The starting design is a 63-residue minibinder that lays three β-strands against a helical surface of Toll-like receptor 4 from the mussel Mytilus coruscus. The target sequence shown may cover just one domain of the receptor.

Target: MTKSKYVRDNLAQKDDRNYTYSAFISYSNDEQDFIIKEFIPILEERDNVQLCIHKRDFLPGNEISYNITSSIHESRNVICIITKSFLESYYCMFEFNMARMESIYARNGNRMLFLVFYEQLRPQDLPLVMLELVEKGSYIEYPNDEQGNIVFWDKLKEAMT

Starting design: MEMYFFVLENKKELKEFLKLLKKIAKELGFKGKIEVLIGENEQGKFFVNVLMPEEIAEEIEKQ

Here is the predicted structure of the unmutated complex.
Amino acid sequence: MTKSKYVRDNLAQKDDRNYTYSAFISYSNDEQDFIIKEFIPILEERDNVQLCIHKRDFLPGNEISYNITSSIHESRNVICIITKSFLESYYCMFEFNMARMESIYARNGNRMLFLVFYEQLRPQDLPLVMLELVEKGSYIEYPNDEQGNIVFWDKLKEAMT
Amino acid sequence: MEMYFFVLENKKELKEFLKLLKKIAKELGFKGKIEVLIGENEQGKFFVNVLMPEEIAEEIEKQ
Repeated sequence: MTKSKYVRDNLAQKDDRNYTYSAFISYSNDEQDFIIKEFIPILEERDNVQLCIHKRDFLPGNEISYNITSSIHESRNVICIITKSFLESYYCMFEFNMARMESIYARNGNRMLFLVFYEQLRPQDLPLVMLELVEKGSYIEYPNDEQGNIVFWDKLKEAMT
Repeated sequence: MEMYFFVLENKKELKEFLKLLKKIAKELGFKGKIEVLIGENEQGKFFVNVLMPEEIAEEIEKQ
């Protein structure tokens, strides 16, 4: 259908735009408790990271695909909470794909799409385009222990700023 | 039923894609629902997410 677009390897010299949000957060409904109980309190409340969260921040009445596209464009980063439920969700996968397109066509391939593996998944369970992000290091695994948890949130904040 | 993602360069290509999708679904006798989500960026490119059977996707790829 279309040819691949290669992105220049140089640092984006002009990403000095003001974004409404520091990060758009894509997640399946099964992970809502994680977002409410950890993601928001730690990143938004403790670390003052401005988050865009579909169920809180999308306006009713707009076409869902338009809300997704505009929210990604208005966010400096996109974070996808990867679980089996995420991979099986048509809307989550659309959000992931639109974030990829934003990276390629609007951000000159600059890193803005980040994967959080909240669940242990086998590489064969991941789409090839996600494996490409893993190979580039655009991911963080959610830790199994309390000490790793502290480091995880600091790394995630650092990636978004 | 599987999810497929397409990048299209302009509105003409989008219209041609949607016509092809309808034609192939009819030729294969598919009676179910095909779900389509369409995004457009500031460059006028269109991005299409389609939930459809693999056999329809395979026929599209032959074009």

At one end of the site, the binder's Met3, Glu35, Leu37, Asn49 and Leu51 gather around the target's Tyr90. Further along, the binder's Phe5 and Phe47 meet the target's Met101, while its Val7, Gln43 and Lys45 lie against the target's Tyr105. Hydrogen bonds also link the binder's Ile38 and Glu42 to the target's Ser65 and His73, respectively.

All structures and effects described here are computed predictions, plausible but untested by experiment. Each mutant is compared with the parent sequence, meaning the best design up to that point. Mutations are always in the binder.

## Tyrosine at position 5

What does F5Y do in the first strand? The mutant underperforms in silico. The binder's Phe5 rests against the target's Asn97 and Met101, but with tyrosine the model finds no reliable placement for the binder. The only addition is a hydroxyl, which may lack room or a hydrogen-bonding partner here.

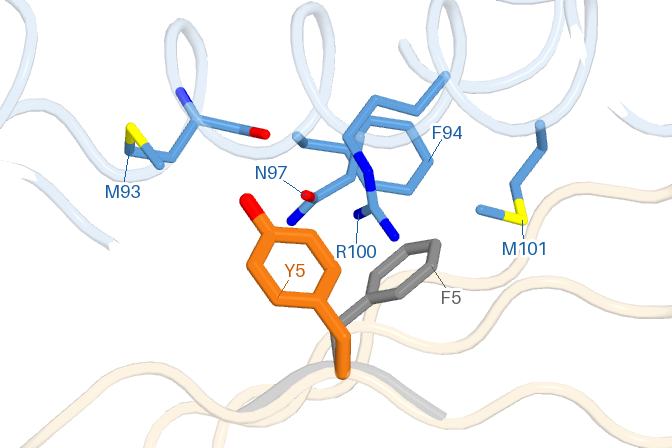
F5Y is shown laid onto the parent's pose near the target's Asn97, Arg100 and Met101, with the old side chain gray, the new one orange and target residues blue. These views use one predicted model apiece and draw its polar contacts as dashes; the text goes by what most predictions agree on, which may be fewer bonds.

## Two glutamates in the second strand

How do E35L and E40R fare together? Predicted affinity is lower. The binder's Glu35 lies against the target's Tyr90 and makes a backbone hydrogen bond to it, while its Glu40 only grazes the target's Thr69. The mutant has no dependable binding mode. Replacing two negative side chains with a hydrophobic and a positive one changes the strand's character, but neither mutation can be singled out.

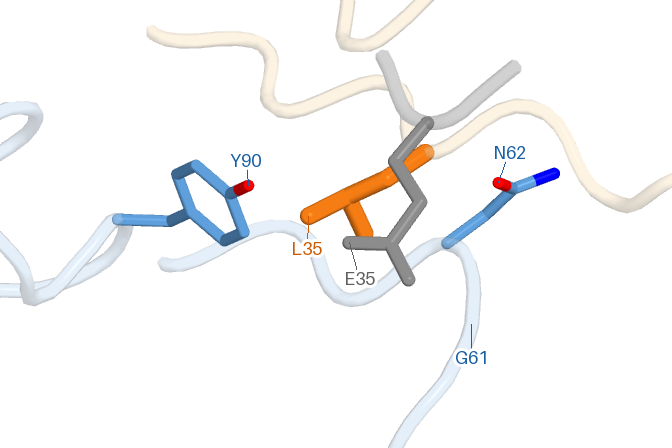
E35L is shown with the target's Gly61, Asn62 and Tyr90.

## Positions 36 and 49

What happens when V36I is paired with N49Y? The pair is predicted to be deleterious. The binder's Val36 hardly reaches the target's Tyr90, whereas its Asn49, in the third strand, sits against the target's Tyr90 and Phe94. The mutant's placement is uncertain. A new ring could crowd those aromatic residues, although the isoleucine may also contribute.

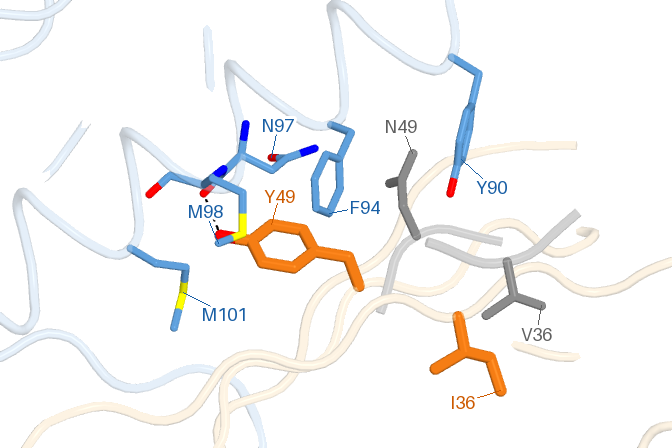
N49Y and V36I are shown with the target's Tyr90, Phe94, Asn97 and Met98.

## Isoleucine at position 37

How does L37I affect the design? It is predicted to bind worse. The binder's Leu37 nestles among the target's Tyr90, Tyr91 and Phe94, and the model cannot dock the mutant convincingly. Isoleucine is equally large and similarly hydrophobic but branches closer to the backbone, so this aromatic cluster seems sensitive to shape.

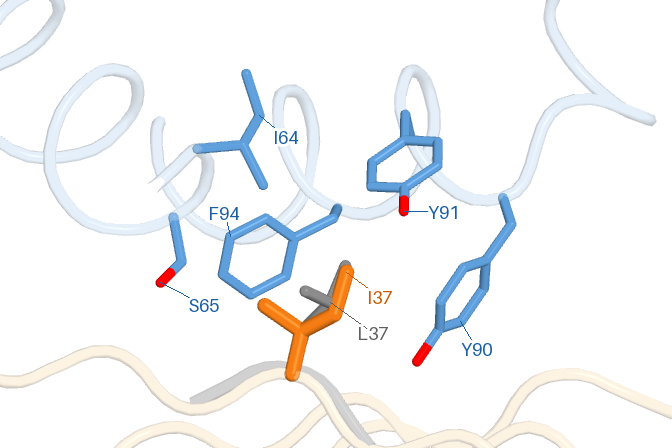
L37I is laid onto the parent's pose beside the target's Tyr90, Tyr91 and Phe94.

## Positions 5 and 35

What comes of combining F5Y with E35K? This mutant underperforms in silico. It alters the binder's ring beside the target's Asn97 and Met101, reverses a charge beside the target's Tyr90, and yields no trustworthy complex. Since F5Y is unfavorable alone, the result says little about the lysine.

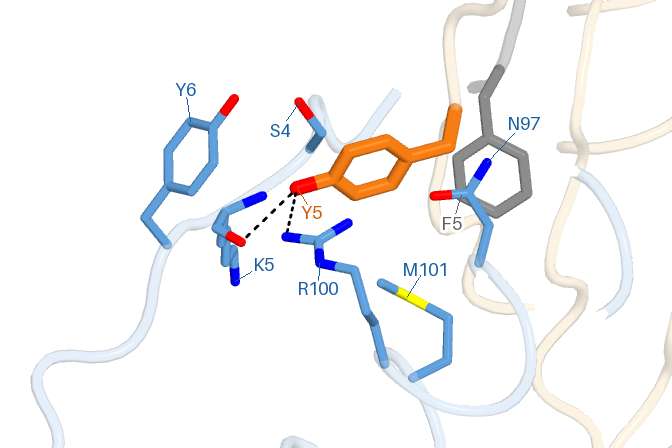
F5Y is shown with target residues including Asn97, Arg100 and Met101.

## Phenylalanine at position 49

How does N49F fare alone? Predicted affinity is lower. The binder's Asn49 fits against the target's Tyr90 and Phe94, while the phenylalanine mutant has no well-defined position. Together with the tyrosine mutant, this suggests that a bulky ring without an amide's hydrogen-bonding ability suits the spot poorly, despite its aromatic neighbors.

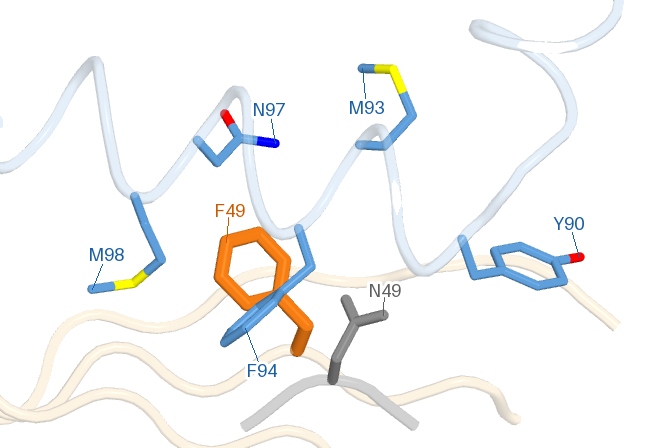
N49F is shown with the target's Tyr90, Met93, Phe94 and Asn97.

## Positions 9 and 37

What is the effect of E9R with L37A? The combination is predicted to be deleterious. The binder's Glu9 is in a loop with no lasting target contact, whereas its Leu37 meets the target's Tyr90, Tyr91 and Phe94. No reliable complex emerges. Alanine probably leaves a gap against those rings, though the charge reversal cannot be ruled out as a cause.

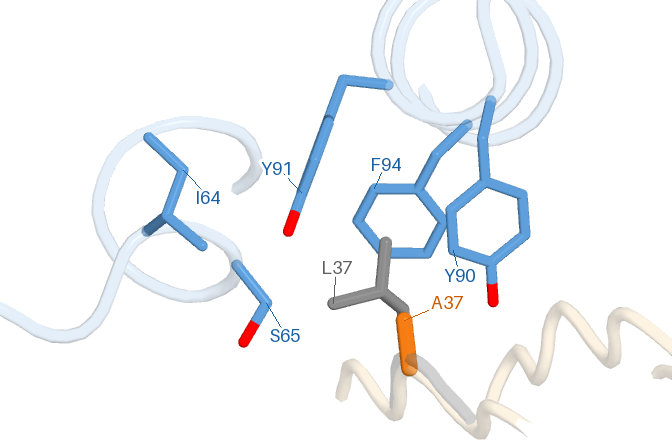
L37A is laid onto the parent's pose near the target's Tyr90, Tyr91 and Phe94.

## Glutamine at position 40

What does E40Q do in the second strand? The mutant is predicted to bind worse. The binder's Glu40 only brushes the target's Thr69, yet exchanging it for a neutral amide leaves the docking uncertain. Such a faint contact does not explain the result.

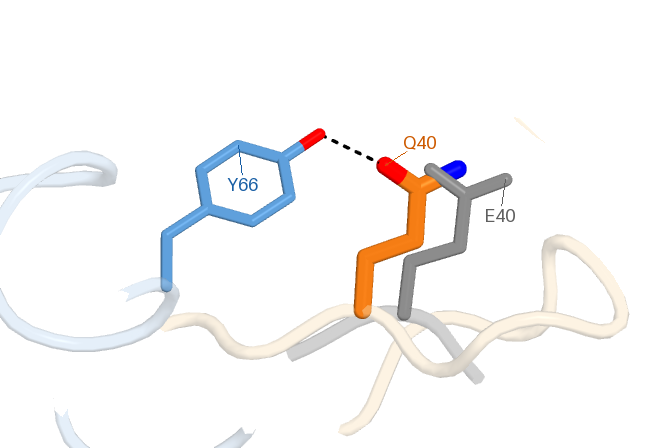
E40Q is shown with the target's Tyr66.

## Aspartate at position 47

How does F47D change the third strand's fit? It underperforms in silico. The binder's Phe47 spans the target's Met98, Met101 and Tyr105, and with aspartate the model cannot settle on an arrangement. A short, charged side chain would cover little of this hydrophobic patch and be costly to bury.

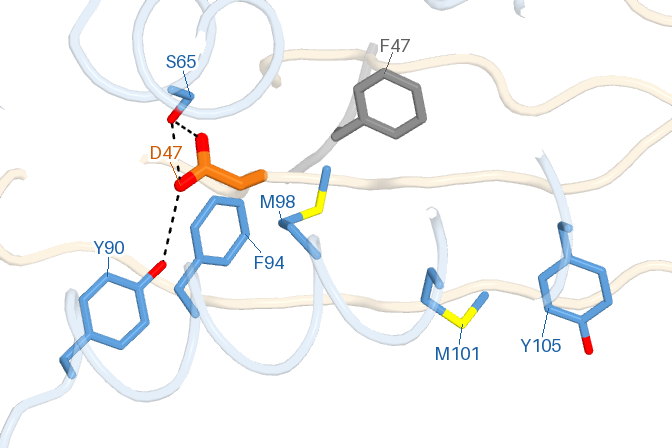
F47D is shown with target residues including Met98, Met101 and Tyr105.

## Histidine at position 41

What follows from N41H in the second strand? Predicted affinity is lower. The binder's Asn41 makes only glancing contact with the target's Tyr105, and the histidine mutant cannot be placed with assurance. The contacts offer no clear reason.

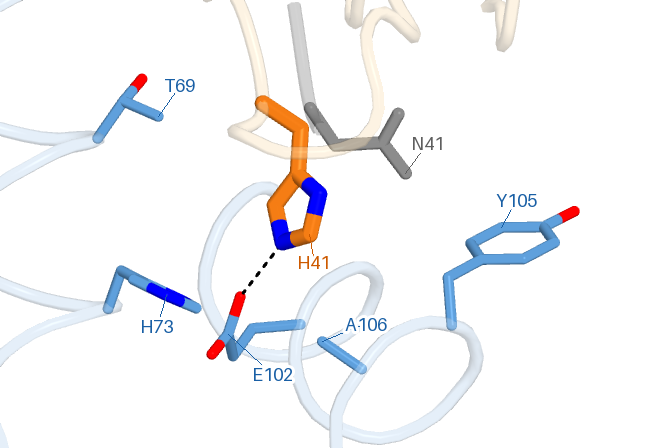
N41H is shown with the target's Thr69, His73, Glu102 and Tyr105.

## Glutamate at position 51

What does L51E do in the third strand? It outperforms the parent in silico and becomes the new parent sequence. Like the leucine before it, the binder's Glu51 lies against the target's Tyr90. Elsewhere, the binder's Phe5 gains contact with the target's Met98.

Glutamate may keep its methylene groups against the ring while turning its charge toward water. No new hydrogen bond or salt bridge appears at this position, so the explanation is tentative.

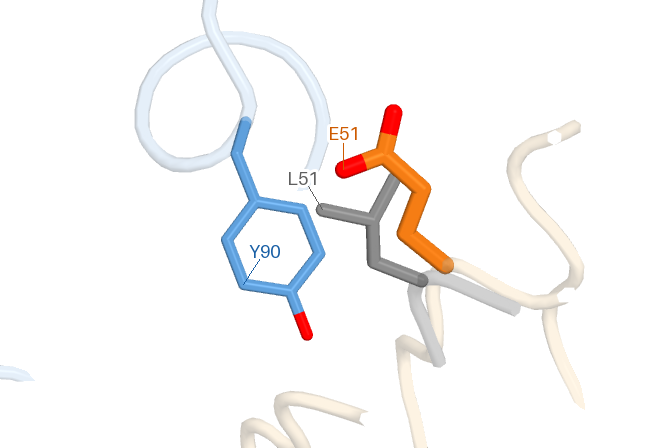
L51E is shown beside the target's Tyr90.

## Isoleucine at position 3

How does M3I fare in the first strand? It is predicted to be neutral, and the parent is kept. The binder's Met3 now touches the target's Glu88, Tyr90 and Met93, and isoleucine retains the latter two. The binder's Gln43 also regains side-on contact with the target's Tyr105. Either hydrophobic side chain appears adequate at position 3.

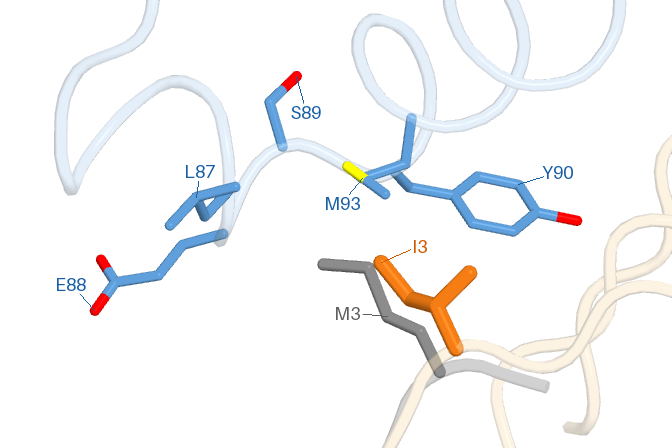
M3I is shown with the target's Glu88, Tyr90 and Met93.

## Glutamate at position 43

What does Q43E do in the loop between the second and third strands? Predicted affinity is much lower. The binder's Gln43 hydrogen-bonds to the backbone of the target's Tyr105, whereas the mutant has no credible docked position. Glutamine's amide can donate a hydrogen to a backbone carbonyl. Charged glutamate has nearly the same shape but cannot donate, which likely accounts for the loss.

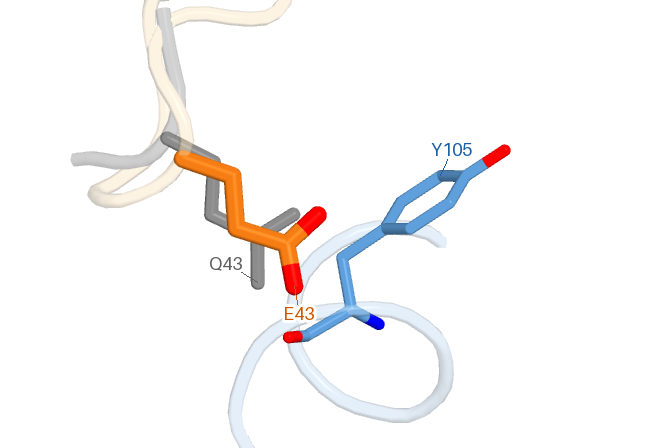
Q43E is shown beside the target's Tyr105.

## Tryptophan at position 42

How does the same loop respond to E42W? The mutation is predicted to be deleterious. The binder's Glu42 hydrogen-bonds to the target's His73, and tryptophan leaves the binding mode unresolved. A large indole probably cannot stand in for a carboxylate as the histidine's partner.

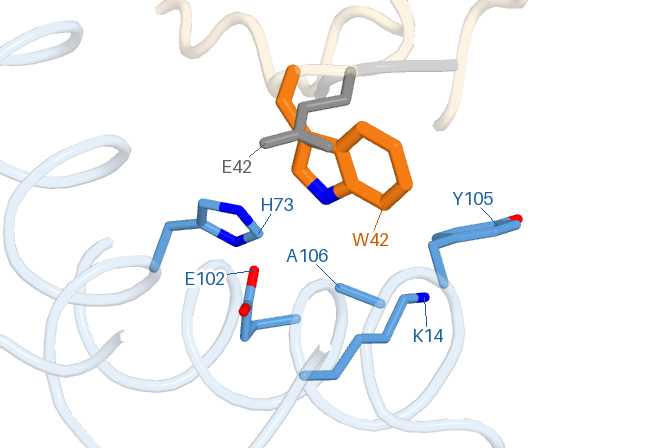
E42W is shown with target residues including His73, Glu102 and Tyr105.

## Positions 3 and 36

What happens when M3I is joined by V36L? Predicted affinity is about the same, so neither mutation is carried forward here. The binder's Ile3 again keeps the target's Tyr90 and Met93 and lets go of Glu88. The binder's Leu36, like the valine, only skims the target's Tyr90. The binder's Asn49 gains a hydrogen bond to that tyrosine's backbone, without an evident overall benefit.

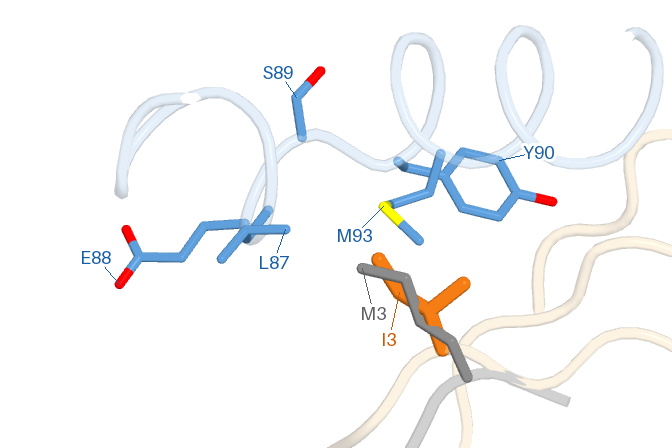
M3I is shown with the target's Glu88, Ser89, Tyr90 and Met93.

## Positions 5 and 37

What is the effect of F5M together with L37F? The mutant is predicted to bind far worse. In the parent, the binder's Phe5 covers the target's Asn97, Met98 and Met101, and its Leu37 fits against the target's Tyr90, Tyr91 and Phe94. No convincing complex remains. Losing a flat ring at one site and adding bulk at the other could both disturb the fit, and their effects cannot be separated.

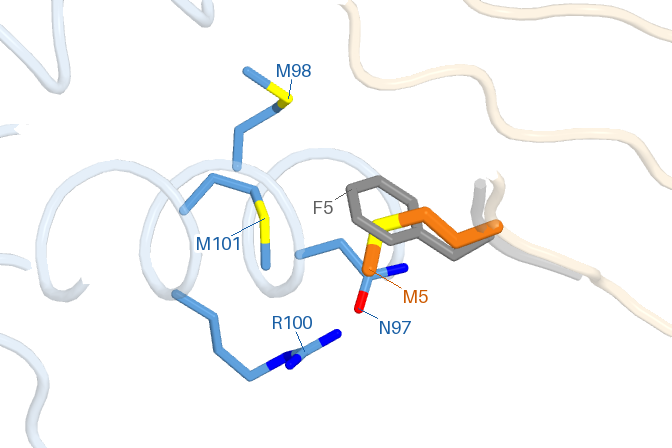
F5M is laid onto the parent's pose near the target's Asn97, Met98 and Met101.

## Glutamine at position 49

How does N49Q fare? It outperforms the parent in silico by a wide margin and joins L51E in the new parent sequence. The binder's Asn49 already makes a backbone hydrogen bond to the target's Tyr90, touches its Phe94 and hydrogen-bonds to its Asn97. Gln49 keeps these interactions, rests against Tyr90, and adds hydrogen bonds to the target's backbone at Tyr90 and Phe94. The binder's Leu37 loses its backbone hydrogen bond to the target's Tyr90.

The extra methylene apparently brings the amide within better reach of the target's helix. That would also fit the poor results with aromatic residues here, which cannot offer the same bonding pattern.

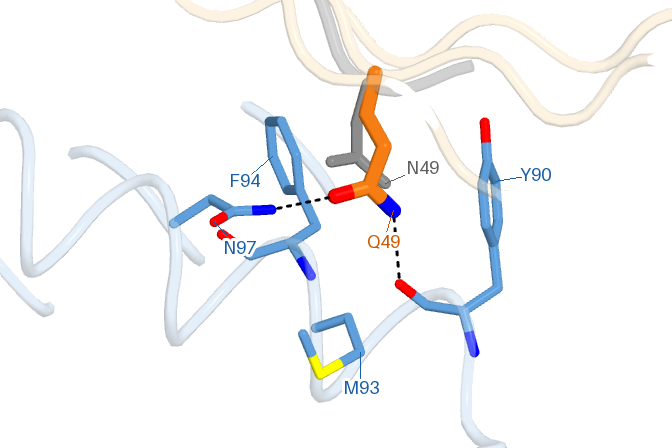
N49Q is shown with the target's Tyr90, Met93, Phe94 and Asn97.

## Leucine at position 47

What does F47L do to this parent? The mutant is predicted to bind worse. The binder's Leu47 keeps the target's Met98 and Met101 and picks up Phe94 and Asn97, but no longer reaches Tyr105. The binder's Phe5 trades the target's Met98 and Met101 for Met93, its Asn41 meets the target's Met101, and its Gln43 loses the hydrogen bond to the target's Tyr105 backbone.

With aspartate also unfavorable, the position seems to need both hydrophobicity and the reach of a ring to hold this end of the interface.

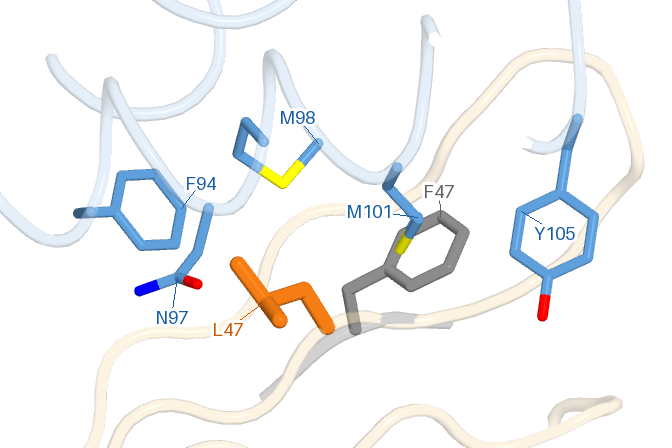
F47L is shown with the target's Phe94, Asn97, Met98, Met101 and Tyr105.

## Positions 3 and 24

What comes of pairing M3I with I24V? The pair is predicted to be beneficial, and both mutations are kept. The binder's Ile3 touches the target's Tyr90 and Met93, just as Met3 does in this parent. Position 24, in the binder's first helix, has no persistent target contact before or after.

The contacts do not explain the gain. M3I is neutral in the earlier parent, but that sequence lacks Gln49 and I24V is never tried alone, so neither mutation can take the credit.

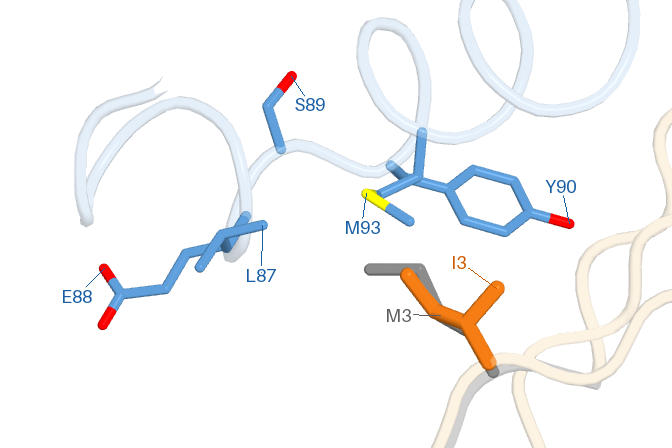
M3I is shown with the target's Leu87, Glu88, Ser89, Tyr90 and Met93.

## The resulting design

The best design overall carries M3I, I24V, N49Q and L51E. It is predicted to bind far better than the starting design, and its interface is modelled with confidence.

Final design: MEIYFFVLENKKELKEFLKLLKKVAKELGFKGKIEVLIGENEQGKFFVQVEMPEEIAEEIEKQ

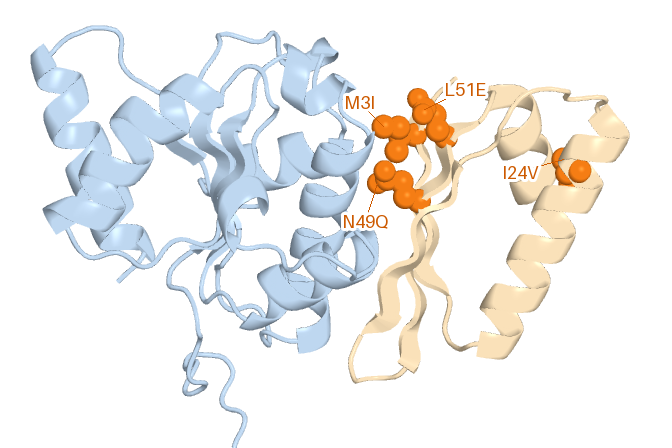
The whole final complex is shown with the target pale blue, the binder pale orange and the side chains that differ from the start as orange spheres.

## What this target wants

The predictions favor a close fit to the target's aromatic cluster of Tyr90, Tyr91 and Phe94. In the binder, that means leucine at position 37 and glutamine at position 49, whose amide reaches the target's backbone and Asn97. Around the target's Tyr90, glutamate is preferred to leucine at binder position 51, and position 3 accepts methionine or isoleucine. The binder's Glu35 also hydrogen-bonds to the target's Tyr91 in the final model, though it is never changed alone.

Over the target's Met98 and Met101, the predictions favor phenylalanine at binder positions 5 and 47, the latter extending to the target's Tyr105. The binder's loop fares best with Glu42 facing the target's His73 and Gln43 bonding to the target's Tyr105 backbone.

The binder changes to avoid, by these predictions, are a ring at position 49, isoleucine at 37, tyrosine at 5, a smaller or charged residue at 47, tryptophan at 42 and glutamate at 43. Glu40 and Asn41 also merit caution, since the substitutions tried there lower predicted affinity despite their faint contacts.